Researcher: The target is the Nudix hydrolase domain of Escherichia coli NudC, an enzyme that removes NAD caps from RNA.

Its sequence is: PQIAPCIIVAIRRDDSILLAQHTRHRNGVHTVLAGFVEVGETLEQAVAREVMEESGIKVKNLRYVTSQPWPFPQSLMTAFMAEYDSGDIVIDPKELLEANWYRYDDLPLLPPPGTVARRLIEDT

The starting binder is a nanobody: EVQLVESGGGLVQPGRSLTLSCAASGFTIDGKLMGWYRQAPGKQRELVAAIRGGATYYADSVKGRFTISRDNAKNSIYLQMNSLRPEDTALYYCAAAFLSEGVIYWGQGTQVTVSS

Predicted starting complex, target first:
């Protein structure tokens, strides 16, 4: 079987987490960032690249959290936690309605419990 | 709202060709992992072909006969099916993976029947 690796990453800054609302989420769901690993990249390089491309920021102190088989098309999703390092949020409005830092005591609507995205948001 | 609409299925004789189309709405397919699955009666749904950017994947049973392609301007993917065989008979589904949500969206399916 073939595996297409991908990453999903939650980014922390102090008491806040970076969350984004995709244009397809008309109900207001916000989630973390994700993307596929490109040829020649390590997982960590893919995290840095996807975060820069999607949000314009740099991260540090990546920590592996978990992995999950992704059944389409037999991909492996690797989940990371990262810390904010620098930069201001710059989004692609064709993909995202907004992205912002959300305090843990004032979170928007989240993905369902049990998803890797939800687990990352809830992991300390 | 994400929608995937398949078309192009039908009844064909063995050895003939068909082209399936999948039109996506509610998202831009560029950069997304998309593909075709099929399900024959009494069998599990199986992956046939997938595409992301310039990279493609094919199940061994269709390699050399089927070609997946993408047209970003029409926000559509296609499955060219050549040298069709009776065992290719199935309901064919378009699918799109959304990693940050951990979900796969499916179309309604289009029937391909290969028989004399």
């Amino acid at each position: 079987p073939q595996i297409a690796p991908c990453i999903i990453v939650a980014i922390r800054r102090d008491d806040s987490i970076l969350l984004a609302q995709h244009t397809r989420h008309r109900n207001g769901v916000h989630t973390v960032l994700a993307g596929f690993v490109e040829v020649g990249e390590t997982l960590e390089q893919a995290v840095a690249r996807e975060v820069m491309e999607e949000s314009g920021i740099k991260v540090k102190n990546l920590r592996y959290v978990t992995s999950q088989p992704w059944p389409f098309p037999q991909s492996l999703m690797t989940a990371f936690m990262a810390e904010y390092d620098s930069g201001d949020i710059v989004i692609d409005p064709k993909e995202l309605l907004e992205a912002n830092w959300y305090r843990y005591d004032d979170l928007p609507l989240l993905p369902p419990p049990g998803t890797v995205a939800r687990r990352l948001i809830e992991d300390t | 709202e994400v929608q995937l609409v398949e078309s192009g299925g039908g009844l064909v004789q063995p050895g003939r060709s068909l082209t399936l189309s999948c039109a996506a709405s509610g998202f831009t397919i560029d950069g997304k992992l998309m593909g075709w699955y099929r399900q024959a009666p009494g069998k599990q749904r199986e992956l046939v072909a997938a595409i992301r950017g310039g990279a493609t994947y094919y199940a061994d049973s269709v390699k050399g006969r089927f070609t997946i392609s993408r047209d970003n301007a029409k926000n559509s993917i296609y499955l060219q099916m050549n040298s069709l065989r009776p065992e290719d008979t199935a309901l064919y589904y378009c699918a799109a993976a959304f990693l940050s949500e951990g979900v796969i969206y499916w179309g309604q399916g289009t029937q391909v029947t290969v028989s004399s």

Where does it sit?

Modeller: On a site made largely of loops and strands. The target offers a hydrophobic patch around F36, W70, P71 and F72, and a polar stretch at H22, R24 and H25. The binder's CDR3 loop spans both, while its L33, Y37 and L47 gather around target F72. Numbering runs sequentially along each chain, without an antibody scheme. All structures and effects on binding here are computed, reflecting how a structure prediction model judges the interface rather than any measurement.

Researcher: What happens with Y57D, in the binder's CDR2?

Modeller: It is predicted to weaken binding. Y57 rests against target Q2, whereas the aspartate cannot be placed with confidence. A short, charged side chain probably cannot replace the ring's broad surface. The starting design remains the parent, the best so far, on which the next variant is built.

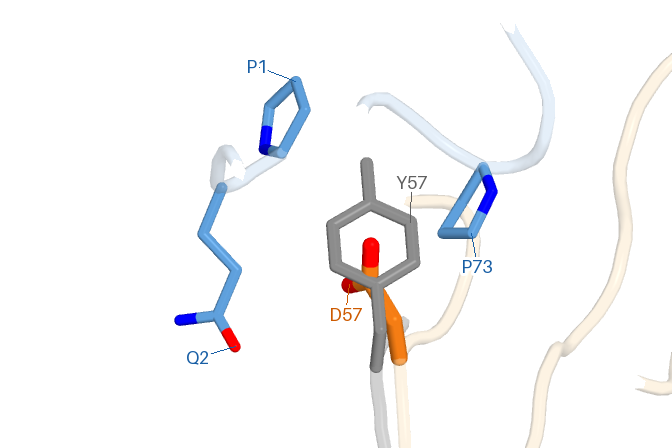
Y57D near target P1, Q2 and P73, with the old side chain gray, the new one orange and target residues blue. Each close-up shows one of several predicted models, with close polar atoms joined by dashes; the text counts only contacts that most of the models share.

Researcher: And G102S, in CDR3?

Modeller: This variant ranks higher and becomes the parent. Glycine only grazes target W70, but serine nestles against T115 and V116 and hydrogen-bonds to the backbone of A117. Binder V103 also gains target P112, though binder I104 leaves F72. The serine seems to anchor the loop to an additional part of the site.

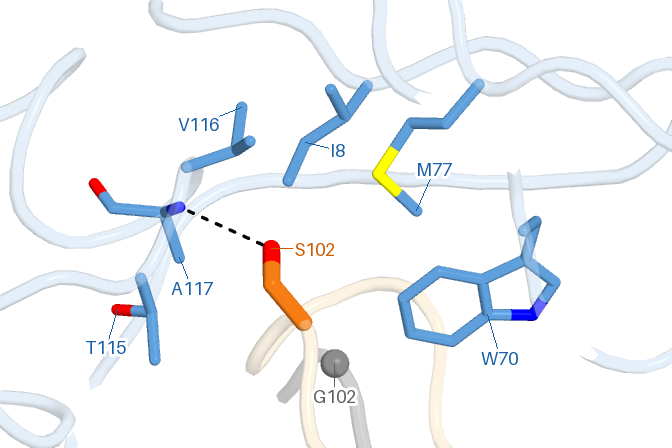
G102S among target W70, T115, V116 and A117.

Researcher: What does G53D do in CDR2?

Modeller: Predicted binding is about the same, so glycine stays. Neither residue holds a lasting contact with the target. Elsewhere, binder Y57 gains a hydrogen bond to target Q74 while binder L99 loses W70, and such shifts may offset each other.

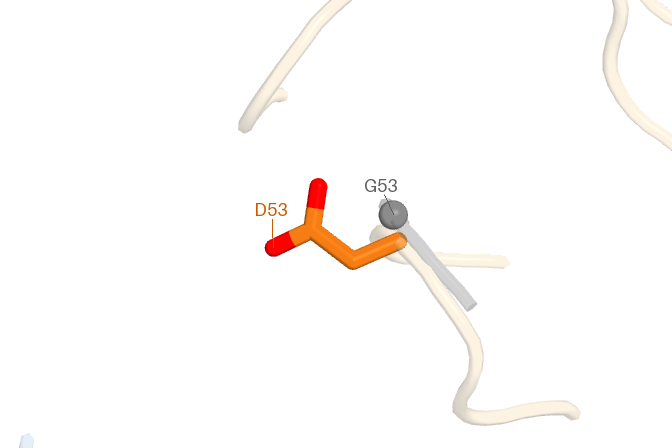
G53D, with no target residue near enough to draw.

Researcher: How about F98W, in CDR3?

Modeller: It ranks lower and is dropped. Both rings lie against target R24, so the larger one finds no new partner. Meanwhile binder S100 loses its hydrogen bond to R24, suggesting that the extra bulk disturbs the neighboring polar contacts.

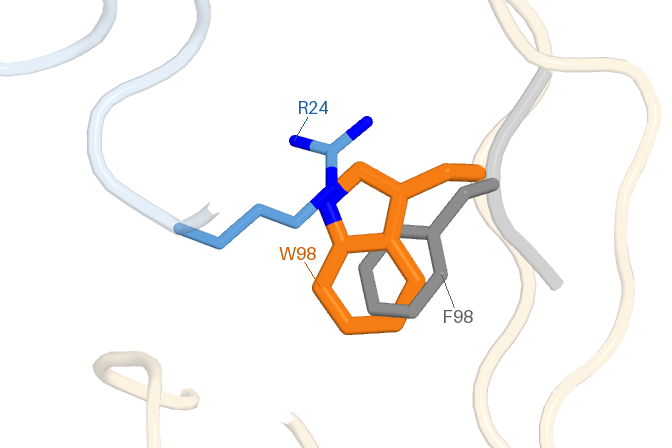
F98W beside target R24.

Researcher: What about R52I, in CDR2?

Modeller: Predicted binding is weaker, so arginine stays. R52 leans on target F36, while isoleucine touches P73 instead, and binder L33 loses F36 as well. Arginine's length and flat end probably let it cover an aromatic ring that a shorter, branched side chain misses.

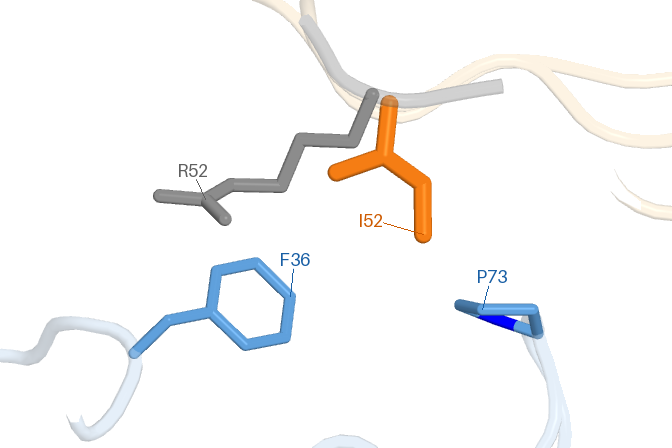
R52I with target F36 and P73.

Researcher: And V103L, in CDR3?

Modeller: It ranks about level with the parent and is not kept. Leucine retains valine's contact with target P112 and adds T115, but binder S102 loses T115. That looks like a contact passing between neighbors for little net gain.

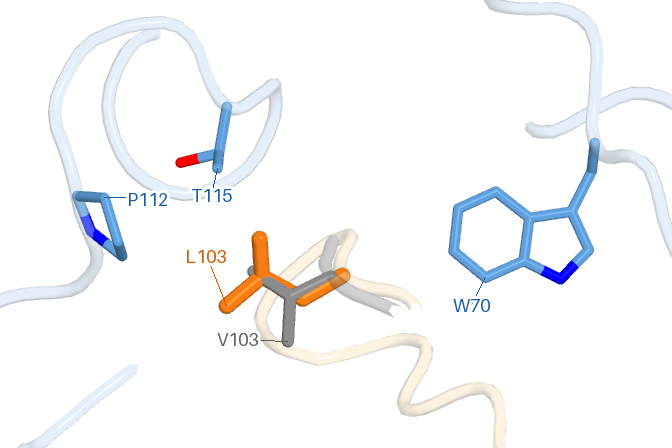
V103L near target W70, P112 and T115.

Researcher: How does S100N fare in the same loop?

Modeller: The substitution is predicted to weaken binding. Serine hydrogen-bonds to target H22 and R24 and, through its own backbone, to T31. Asparagine keeps those bonds and also presses against target H22, T31, L33 and A34. However, binder A97 loses target W70, and binder L47 loses F72. Fitting the larger amide may displace other parts of the interface. Serine stays.

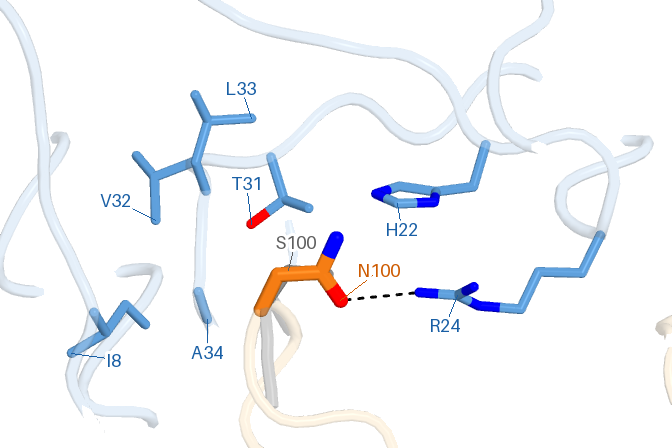
S100N among target H22, R24, T31, L33 and A34.

Researcher: What about A97L, also in CDR3?

Modeller: It ranks slightly higher and becomes the parent. Leucine touches target W70 and F72, as alanine does, and may cover those rings a little more fully. Binder L99 loses W70 and binder S102 loses T115, which could be why the gain is small.

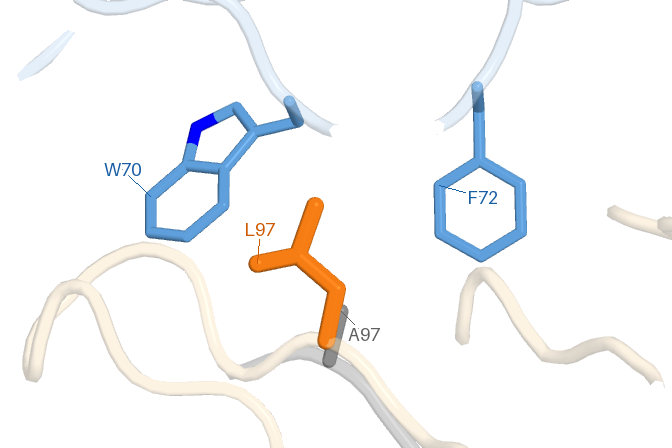
A97L beside target W70 and F72.

Researcher: What does G53D do on this parent?

Modeller: Again predicted binding hardly changes, and glycine stays. This CDR2 position still has no steady partner with either residue. Binder Y57 picks up target Q2 and I3, while binder Y37 loses its hydrogen bond to the P71 backbone.

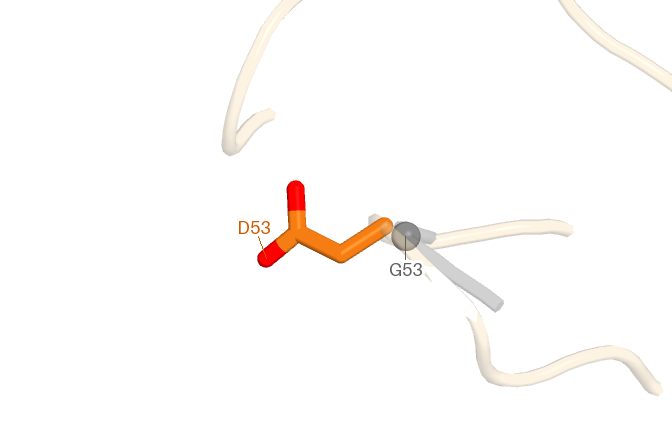
G53D on the L97 parent, with no target residue close enough to show.

Researcher: And L97W, back in CDR3?

Modeller: That variant ranks lower and is set aside. Tryptophan trades leucine's contacts with target W70 and F72 for P71. Binder L33 comes away from F72, and framework Y37 from P71. Salt bridges form from binder K32 to target E95 and from binder R52 to target E38, but apparently cannot make up for disturbing the hydrophobic patch.

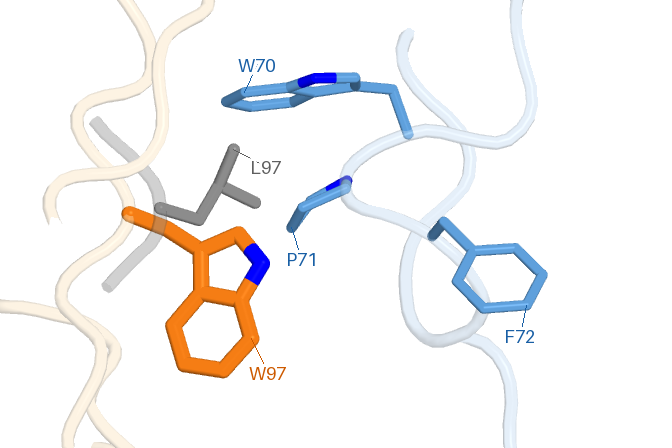
L97W with target W70, P71 and F72.

Researcher: What happens with Y105Q, at the end of CDR3?

Modeller: It is predicted to strengthen binding and is carried forward. Tyrosine only brushes target H25, and glutamine has no regular partner. Binder S102 regains target T115, so the loop may settle better, but the contacts do not clearly explain the gain.

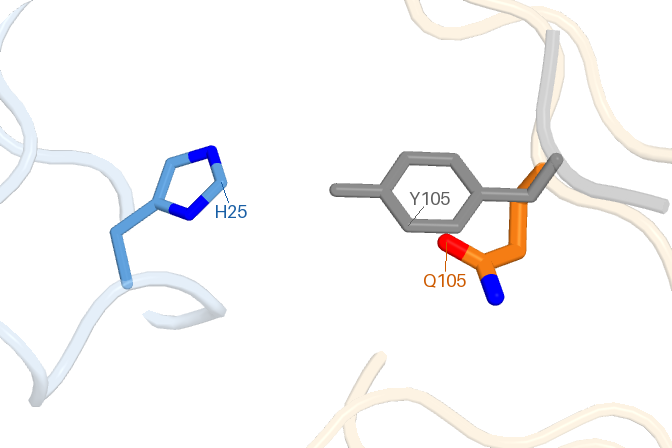
Y105Q near target H25.

Researcher: What about L97A, which restores the original residue?

Modeller: Predicted binding is stronger, making this the parent. Where leucine touches target W70 and F72, alanine now meets P71. Binder L33 also reaches P71, and binder R52 forms a salt bridge with target E38, although binder Y37 loses its hydrogen bond to P71. Leucine has a slight edge alongside Y105 and alanine leads alongside Q105, so the preference here seems to depend on the rest of the loop.

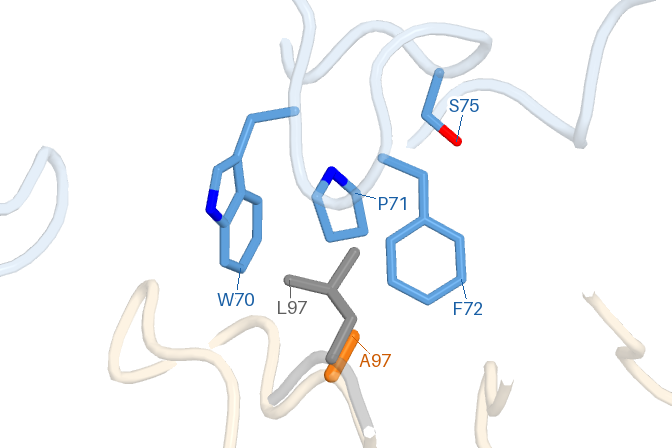
L97A among target W70, P71, F72 and S75.

Researcher: How does V103A fare in CDR3?

Modeller: It ranks lower, so valine stays. Valine sits against target P112, whereas alanine loses it and merely skims W70. Since leucine also reaches P112 and is tolerated, this position probably needs enough hydrophobic bulk to meet the proline ring.

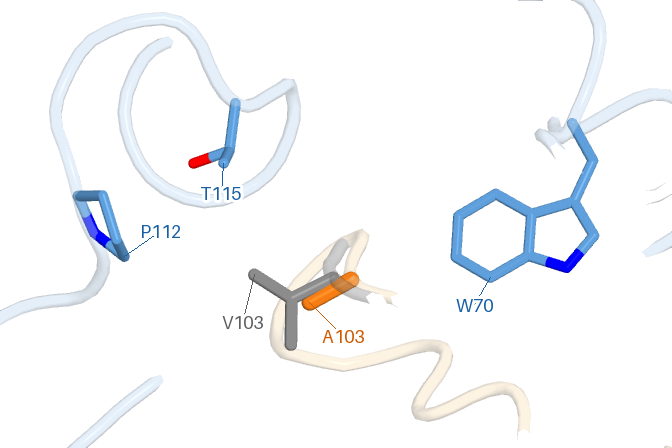
V103A near target W70, P112 and T115.

Researcher: And S102M, next to it?

Modeller: Predicted binding is essentially unchanged, and serine is retained. Methionine keeps target T115 and V116 and adds W70, but gives up the hydrogen bond to A117, while binder V103 loses P112. The added hydrophobic contact may roughly repay those losses.

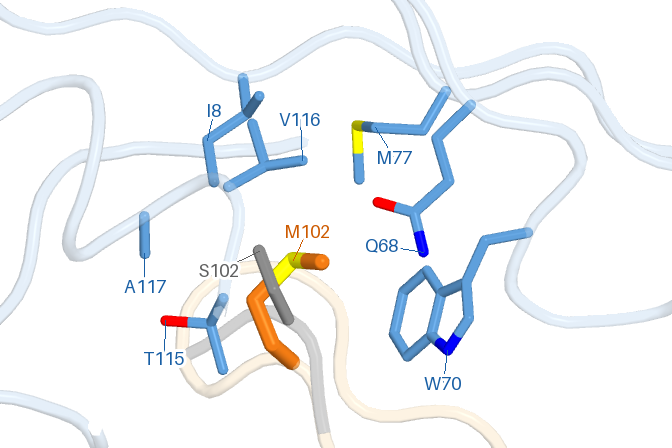
S102M among target W70, T115, V116 and A117.

Researcher: What does A97M do in CDR3?

Modeller: It is predicted to weaken binding and is not kept. Methionine reaches target W70, F72 and S75 in place of P71, and binder Y37 gains hydrogen bonds to the target backbone. Yet binder L33 loses P71, binder A50 loses F72, and the salt bridge from R52 to target E38 breaks. The longer side chain may shift how the whole binder sits.

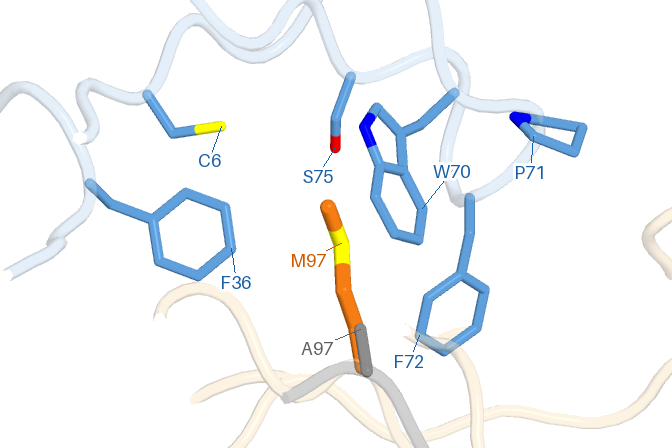
A97M among target W70, P71, F72 and S75.

Researcher: Which design is best overall?

Modeller: The one carrying G102S and Y105Q, with position 97 back at alanine. It ranks far higher than the start, and its interface is predicted with confidence.

Its sequence is: EVQLVESGGGLVQPGRSLTLSCAASGFTIDGKLMGWYRQAPGKQRELVAAIRGGATYYADSVKGRFTISRDNAKNSIYLQMNSLRPEDTALYYCAAAFLSESVIQWGQGTQVTVSS

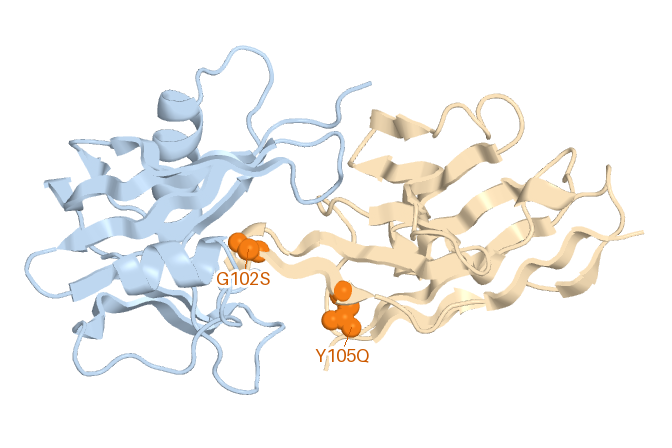
The final complex, with the target pale blue, the binder pale orange and the side chains from G102S and Y105Q as orange spheres.

Researcher: So what does this target want from a binder?

Modeller: The predictions favor hydrophobic cover for the target's F36 and W70 to F72, supplied by binder L33, L99 and I104, with Y37, L47 and A50 around F72. At the polar stretch, binder E101 pairs with target R24 and hydrogen-bonds to H25. None of these binder residues is varied, so their roles rest on modelled contacts alone.

Among the varied positions, the predictions favor a small hydrogen-bonding serine at 100, phenylalanine at 98 against target R24, a long arginine at 52 for target F36 and E38, and tyrosine at 57. Position 102 benefits from a side chain that reaches target T115 and V116, whether serine or methionine, and 103 from valine or leucine against P112. Glutamine is preferred to tyrosine at 105, apparently indirectly, and alongside it a small alanine suits 97.

They argue against tryptophan at 97 or 98, methionine at 97, asparagine at 100, isoleucine at 52, aspartate at 57 and alanine at 103. A larger side chain can add contacts of its own and still rank lower, so judge each substitution by what its neighbors keep as well.